# Fitting an antibody to a charged helical surface

How does a binder grip a surface crowded with lysine, arginine, histidine and glutamate? Covering these groups strips away their water, a cost the interface must repay. A mostly helical site on a bacterial antibiotic biosynthesis monooxygenase poses this problem for an antibody Fv.

Target: MNNNTTSTQSKAPLRGLGVLEVAILNVKAGLSADFEIAFSEAQKIISSMEGYISHQLQKCVEVENKYILLVNWETLEAHTEGFRGSTAYQEWKKLLHHFYDPFPTVEHFTKVEG

Starting Fv: VH: DVQLQESGPSLVKPSQTLSLTCSVTGDSITKDAWSWIRKFPGNRLEYMGYVYKTGVAYYNPSLKSRISITRDTSKNQYYLDLNSVTTEDTATYYCANFELDYWGQGTLVTVSA VL: DIVLTQSPATLSVTPGNSVSLSCRASQSVVEMLHWYQQKSHESPRLLIKAASTLMSGIPSRFSGSGSGTDFTLSINSVETEDFGMYFCQQSFGEPPTFGGGTKLEIK

Modelled complex:
């Protein structure tokens, strides 16, 4: 006998879905302060995208001009098709891509259960 | 309306630096990023890079640090310098905005001894 | 680099007939694929932005379709001023890249 609302149970837990975008960013020497200012503008673009959850930009302690960008997306496709295929992404490129040397590799991760 | 016009020499000797100017009228170059593209004999187009309004530039890796793109906001101009040219750099050079919807008329540069 | 392969290399057509030009990308560019026309001694002219958006001032006989890796530029009832080169260009990846072009010529 199970009269308790199964619909309530289906809404309570966080989904097991979510994809972490990770990029190591090597910013050209002397440009880190300018990069951080540009990123403060650019983050408004990515945070407005469908499927965006959250992001962090963290600066490497050991290496100057090195950062890690972490972006949580609801799905892989929200990033790889939704954001990357948008006109908004073209503005993101214009604001940021000239800072990098070398250009970063972007990878995606899912949580390992257990 | 934004208009772009390339200028510079039409002939450059091998090992020299190819230097071009793009003059922009109808809007300030501080409002966008500005690109250089070239078209080789045989209709192959190559995106060379852009300069952002701050003066920081993106370069196509294929040009391997031979390229410099700079700007002078007081003249509303931006520039291409391509070092150590060879005959393989013979092409028509275009300036364009970042979105590549406004193009200059193009200037043919021949690299020849 | 993302390679764009255009076919056919040359397309001969009698004015009044309709044609389709193909552009295939080596990996998905979603809809960030653009079409240009270039006539002899002219600069490229943007016709279609983002796969299917017709630019202001471009005749409605031009249209674009596709997404991912396969894209088509269509010209209904080709007119004599349409002859020239057509290029596709992607803005999804770095660097941006262009296709090798299709020459549209009178039959």
């Amino acid at each position: 006998m199970n009269n308790n609302t199964t619909s309530t149970q289906s809404k309570a837990p966080l989904r097991g879905l979510g994809v972490l975008e990770v990029a190591i960013l090597n910013v050209k020497a002397g440009l880190s302060a300018d990069f951080e200012i540009a990123f403060s503008e650019a983050q408004k673009i990515i945070s407005s995208m469908e499927g965006y959850i959250s992001h962090q930009l963290q600066k490497c302690v050991e290496v100057e001009n090195k950062y890690i960008l972490l972006v949580n997306w609801e799905t892989l496709e929200a990033h790889t098709e939704g954001f990357r295929g948008s006109t908004a992404y073209q503005e993101w490129k214009k604001l940021l891509h000239h800072f990098y040397d070398p250009f970063p590799t972007v990878e995606h991760f899912t949580k390992v259960e257990g | 309306d934004v208009q772009l016009q390339e200028s510079g020499p039409s002939l450059v000797k091998p090992s020299q630096t190819l230097s071009l100017t793009c003059s922009v009228t109808g809007d300030s170059i501080t409002k966008d990023a500005w690109s250089w593209i070239r078209k080789f004999p045989g209709n192959r187009l190559e995106y060379m890079g852009y300069v952002y309004k701050t003066g920081v530039a993106y370069y196509n890796p294929s040009l391997k640090s031979r390229i410099s793109i700079t700007r002078d906001t007081s003249k509303n101009q931006y520039y291409l310098d391509l070092n150590s040219v060879t005959t393989e750099d013979t092409a028509t050079y275009y300036c364009a905005n970042f979105e590549l919807d406004y193009w200059g008329q193009g200037t043919l540069v021949t690299v020849s001894a | 680099d993302i390679v764009l392969t255009q076919s056919p290399a040359t397309l001969s057509v009698t004015p009044g007939n309709s044609v389709s030009l193909s552009c295939r990308a080596s990996q998905s560019v979603v809809e960030m694929l653009h079409w240009y026309q270039q006539k002899s001694h002219e600069s490229p002219r943007l016709l279609i932005k983002a796969a299917s958006t017709l630019m202001s001032g471009i005749p409605s006989r031009f249209s674009g379709s596709g997404s991912g890796t396969d894209f088509t530029l269509s010209i209904n009832s080709v007119e004599t001023e349409d002859f020239g080169m057509y290029f596709c260009q992607q803005s999804f990846g770095e660097p941006p890249t262009f296709g090798g072009g299709t020459k549209l010529e009178i039959k």

All structures and outcomes here are computed, and none has been tested experimentally. Binder residues are marked heavy or light and numbered sequentially along each chain; unmarked residues belong to the target. Each design is compared with the parent, the best so far, and its substitutions carry forward only if it does better.

## Design 1

Heavy Ala57 hydrogen-bonds to Lys28 through its backbone, and light Phe92 rests against Arg84 and Gly85. Would heavy A57Q with light F92R improve binding?

Prediction: No, it is a large setback. No reliable pose emerges. Placing arginine beside Arg84 may cause repulsion, though either substitution could be responsible.

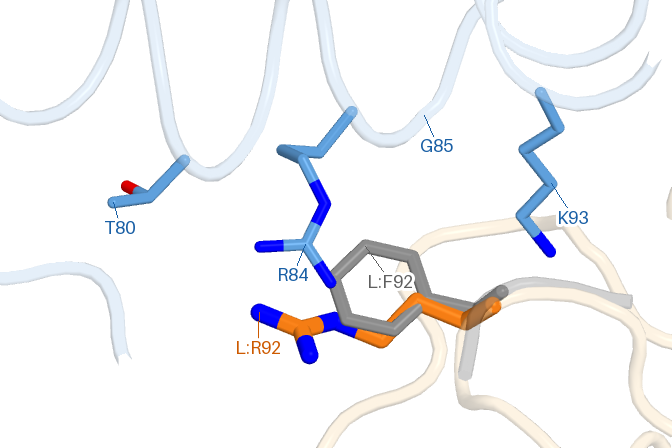
Light F92R overlaid on the parent's pose near Arg84 and Gly85, with the old side chain gray, the new one orange and target residues blue. Throughout, dashed lines are the polar contacts of just the one model drawn; the text follows the consensus of the predictions, so the two can differ.

## Design 2

Heavy Tyr50 lies against His98 and hydrogen-bonds to it and to the Lys93 and His98 backbone. Light Val30 touches Glu81 and Gly85. If we introduce heavy Y50F and light V30I, does binding go down?

Prediction: Yes, it drops sharply. The complex cannot be placed with confidence. Phenylalanine lacks the hydrogen-bonding hydroxyl, and isoleucine may crowd the helix.

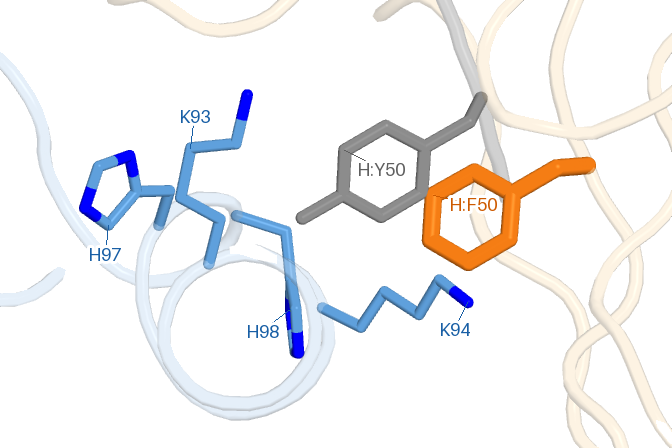
Heavy Y50F beside Lys93, Lys94, His97 and His98.

## Design 3

Heavy Tyr58 leans on His98. Light Glu94 forms a salt bridge with Lys93, hydrogen-bonds to His97 and touches Phe103. Does binding get worse or better with heavy Y58L and light E94V?

Prediction: Much worse, most likely. The binding geometry becomes uncertain. Valine cannot replace glutamate's polar bonds, and leucine may cover histidine less well than a ring does.

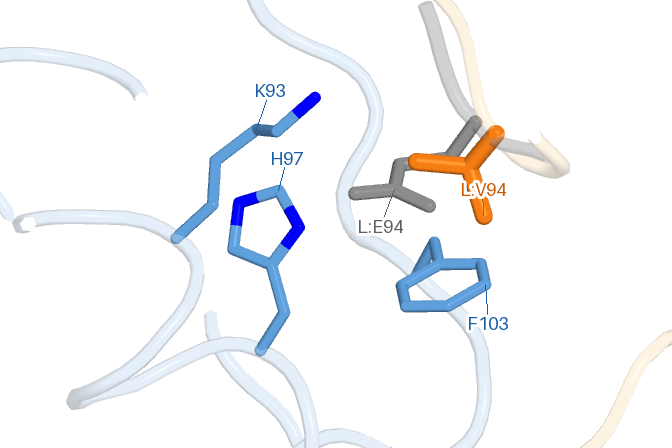
Light E94V among Lys93, His97 and Phe103.

## Design 4

Heavy Val56 sits against Leu31 and His98, while the backbone of light Ser91 hydrogen-bonds to Gln90 and Lys93. What happens to binding with heavy V56L and light S91Q?

Prediction: It gets far weaker. No dependable arrangement is found. Both replacements are larger, so crowding is plausible at either position.

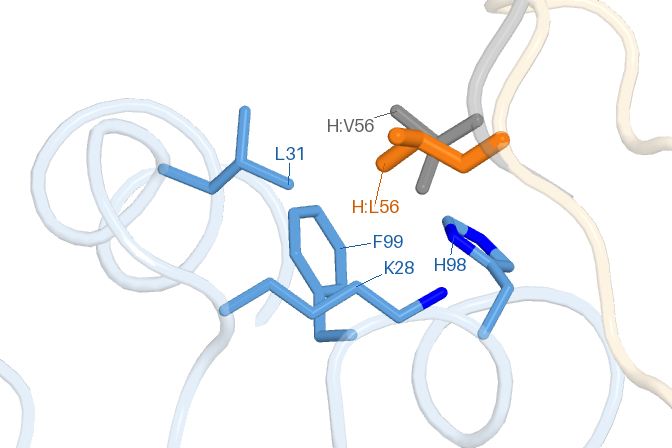
Heavy V56L near Lys28, Leu31, His98 and Phe99.

## Design 5

Heavy Asp32 forms a salt bridge with Lys94, and light Phe92 covers Arg84 and Gly85. Would swapping the parent for the heavy D32S, light F92R variant improve binding?

Prediction: No, it loses a great deal. The pose is unresolved. Removing an acid and adding a base both make the binder more positive, which probably suits these basic residues poorly.

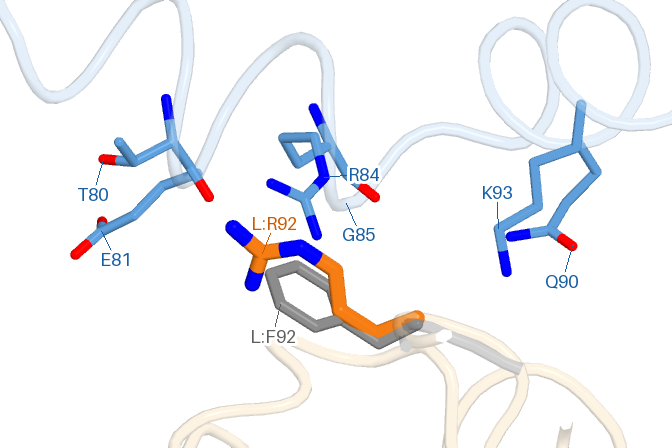
Light F92R overlaid on the parent's pose near Arg84, Gly85 and Lys93.

## Design 6

Heavy Phe98 lies against Lys93 and Lys94, and light Phe92 against Arg84 and Gly85. If we introduce heavy F98S and light F92L, does binding go down?

Prediction: Yes, steeply. No trustworthy complex results. Aromatic faces can shelter the long side chains of lysine and arginine, and losing two rings may remove that support.

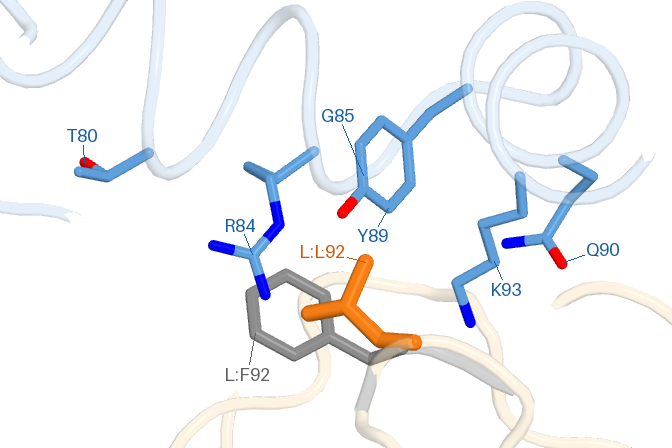
Light F92L overlaid on the parent's pose near Arg84 and Gly85.

## Design 7

Heavy Tyr58 contacts His98, and heavy Phe98 contacts Lys93 and Lys94. Is binding worse or better with heavy Y58L and heavy F98L?

Prediction: Far worse, most likely. The model settles on no clear pose. Leucine is hydrophobic, so flat aromatic shape may be what matters at one or both positions.

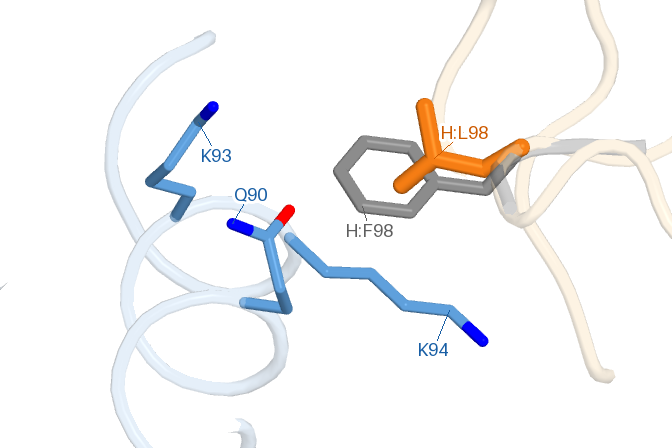
Heavy F98L beside Gln90, Lys93 and Lys94.

## Design 8

Heavy Ile29 has no lasting target contact, while light Phe92 meets Arg84 and Gly85. What happens to binding with heavy I29V and light F92Y?

Prediction: It improves, and both substitutions enter the parent. Light Tyr92 lies against Thr80 and Arg84, hydrogen-bonds to the Thr80 backbone, and bonds to Arg84 through its own backbone. Heavy Val29 stays out of contact. Adding a hydroxyl while keeping the ring is the likelier explanation, although neither substitution is tested alone.

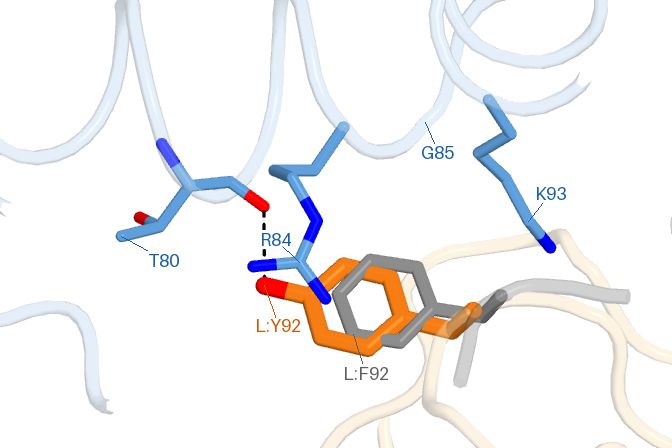
Light F92Y beside Thr80, Arg84 and Gly85.

## Design 9

Light Val30, in CDR-L1, touches Glu81 and Gly85. Would swapping the parent for the light V30A variant improve binding?

Prediction: Yes, it is an improvement and becomes the parent. Light Ala30 keeps the Glu81 contact and gives up Gly85. The contacts alone do not explain the gain; a smaller side chain may let the loop settle more comfortably.

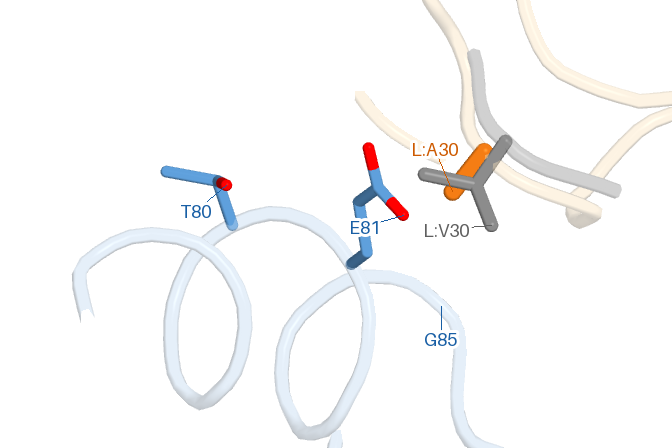
Light V30A near Thr80, Glu81 and Gly85.

## Design 10

In CDR-H2, heavy Val56 touches Leu31 and His98, and the heavy Ala57 backbone bonds to Lys28. If we introduce heavy V56R and heavy A57F, does binding go down?

Prediction: Yes, severely. There is no credible pose to inspect. Two bulky neighbors may not fit here, and arginine also brings positive charge toward Lys28.

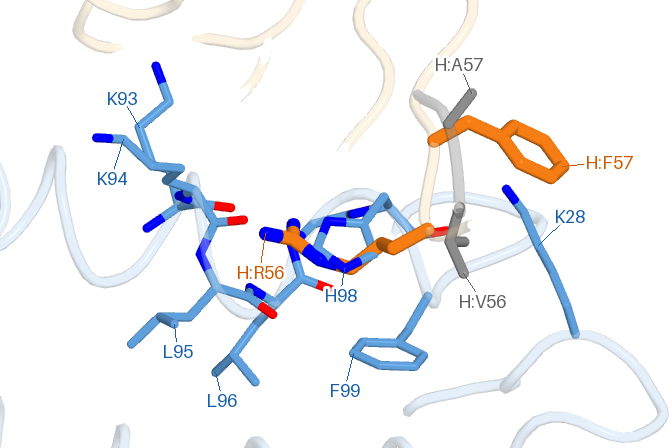
Heavy V56R and A57F overlaid on the parent's pose near Lys28, His98 and Phe99.

## Design 11

Heavy Val56 offers Leu31 and His98 a compact nonpolar surface. Does binding get worse or better with heavy V56Q alone?

Prediction: Much worse, most likely. Heavy Gln56 touches the same pair. Elsewhere, heavy Tyr52 gains contact with Leu95 and light Ser28 hydrogen-bonds to Glu81, but heavy Tyr50 loses its hydrogen bond to the His98 side chain. The longer, polar residue may disturb the fit around that histidine.

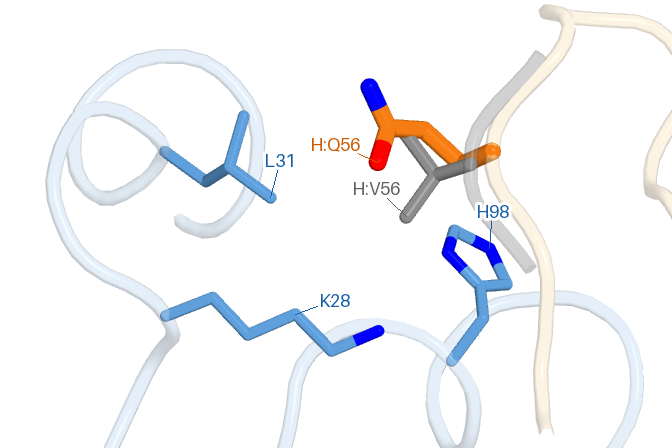
Heavy V56Q beside Lys28, Leu31 and His98.

## Design 12

Neither light Thr53 in CDR-L2 nor light Pro96 in CDR-L3 makes a sustained target contact. What happens to binding with light T53E and light P96D?

Prediction: It improves, and the parent takes both. Light Asp96 forms a salt bridge with Lys93, while light Glu53 remains out of contact. A second acid at that lysine probably helps, though added negative charge at light position 53 could contribute too.

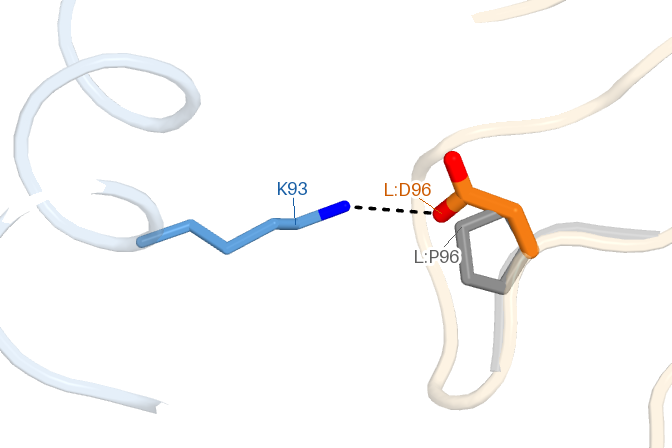
Light P96D beside Lys93.

## Design 13

Heavy Val56 contacts Leu31 and His98. Light Tyr92 rests on Arg84, bonds to it through its own backbone, and hydrogen-bonds to the Thr80 backbone. Would heavy V56I with light Y92E improve binding?

Prediction: No, it is a setback. Heavy Ile56 additionally reaches Phe99. Light Glu92 keeps the Arg84 contacts and adds a salt bridge, but loses Thr80. An exposed ion pair may be worth less than tyrosine's ring and hydroxyl, or isoleucine may be too large.

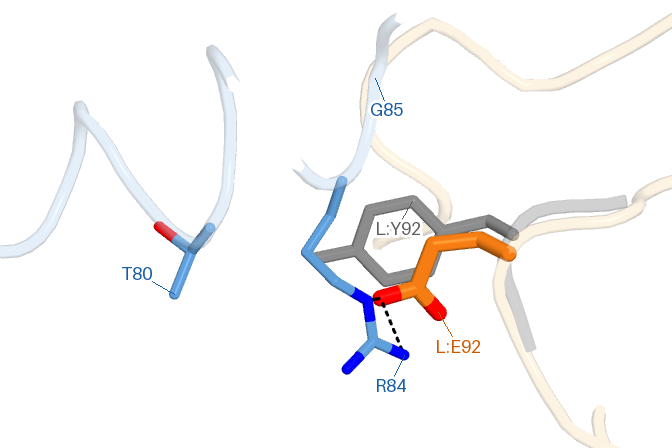
Light Y92E near Thr80, Arg84 and Gly85.

## Design 14

Light Glu31 only grazes Gly85, whereas light Tyr92 engages Thr80 and Arg84. If we introduce light E31D and light Y92N, does binding go down?

Prediction: Yes, it drops. Light Asp31 is just as peripheral. Light Asn92 keeps the backbone bond to Arg84 and adds another hydrogen bond there, but loses the packing and the Thr80 bond. The missing tyrosine is the likelier cause.

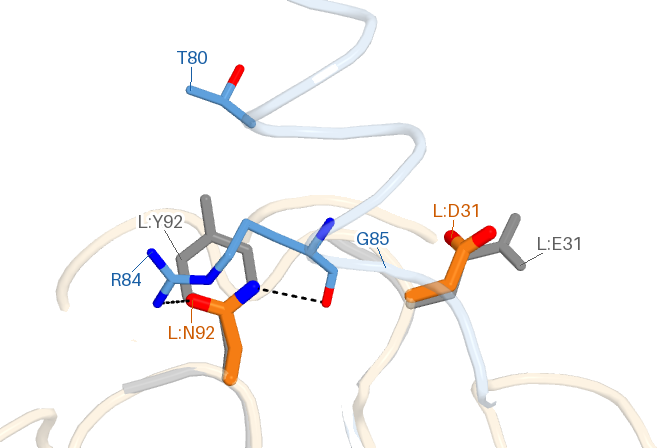
Light Y92N and E31D near Thr80, Arg84 and Gly85.

## Design 15

Heavy Tyr50 now hydrogen-bonds to the backbone of Lys93, Lys94 and His98, and both touches and bonds to the His98 side chain. Light Ser91 bonds to Gln90 and Lys93 through its backbone, and to Gln90 through its hydroxyl. Is binding worse or better with heavy Y50F and light S91G?

Prediction: Worse, most likely. Heavy Phe50 still rests on His98 but makes no hydrogen bonds, and light Gly91 keeps only its backbone bonds. Heavy Phe98 gains contact with Gln90, apparently too little to offset two missing hydroxyls.

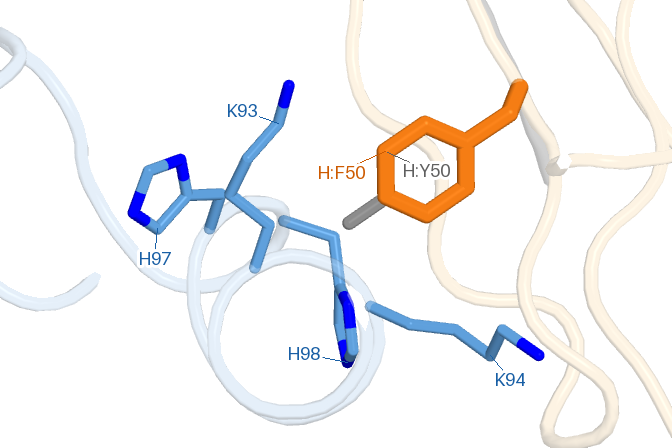
Heavy Y50F beside Lys93, Lys94, His97 and His98.

## What the target wants

Design 12 is the best overall, carrying heavy I29V and light V30A, T53E, F92Y and P96D. Its modelled interface is confident, and its predicted binding is far better than the starting Fv's.

Final Fv: VH: DVQLQESGPSLVKPSQTLSLTCSVTGDSVTKDAWSWIRKFPGNRLEYMGYVYKTGVAYYNPSLKSRISITRDTSKNQYYLDLNSVTTEDTATYYCANFELDYWGQGTLVTVSA VL: DIVLTQSPATLSVTPGNSVSLSCRASQSVAEMLHWYQQKSHESPRLLIKAASELMSGIPSRFSGSGSGTDFTLSINSVETEDFGMYFCQQSYGEPDTFGGGTKLEIK

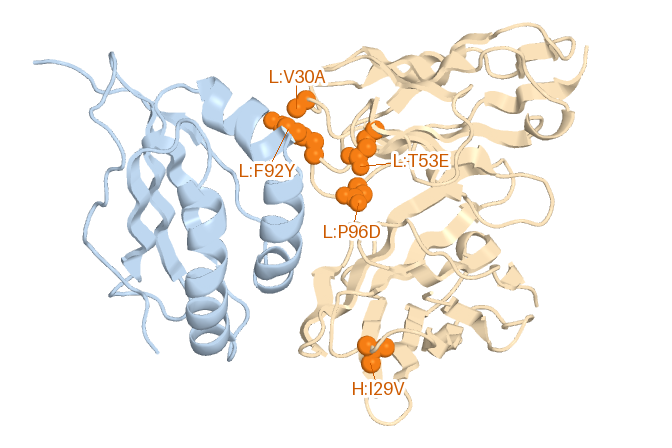
The final complex, with the target pale blue, the binder pale orange and side chains that differ from the start as orange spheres.

The predictions favor acids around the target's lysines: light Glu94 and Asp96 for Lys93, and heavy Asp32 and Glu99 for Lys94, with heavy Phe98 lying against both lysines. At the edge, heavy Lys64 pairs with Asp101.

They also favor aromatic rings, with hydroxyls where backbone partners lie within reach. Heavy Tyr50, Tyr52 and Tyr58 surround His98, and light Tyr92 spans Thr80 and Arg84. Compact residues suit the remaining tested spots: valine at heavy 56, and alanine at heavy 57 and light 30, with serine at light 91 bonding to Gln90.

The predictions disfavor positive charge near Arg84, enlarging heavy Val56, and stripping away interface rings, hydroxyls or the acids facing the lysines. Most of this evidence comes from paired substitutions; only the benefit of light V30A and the cost of heavy V56Q are isolated.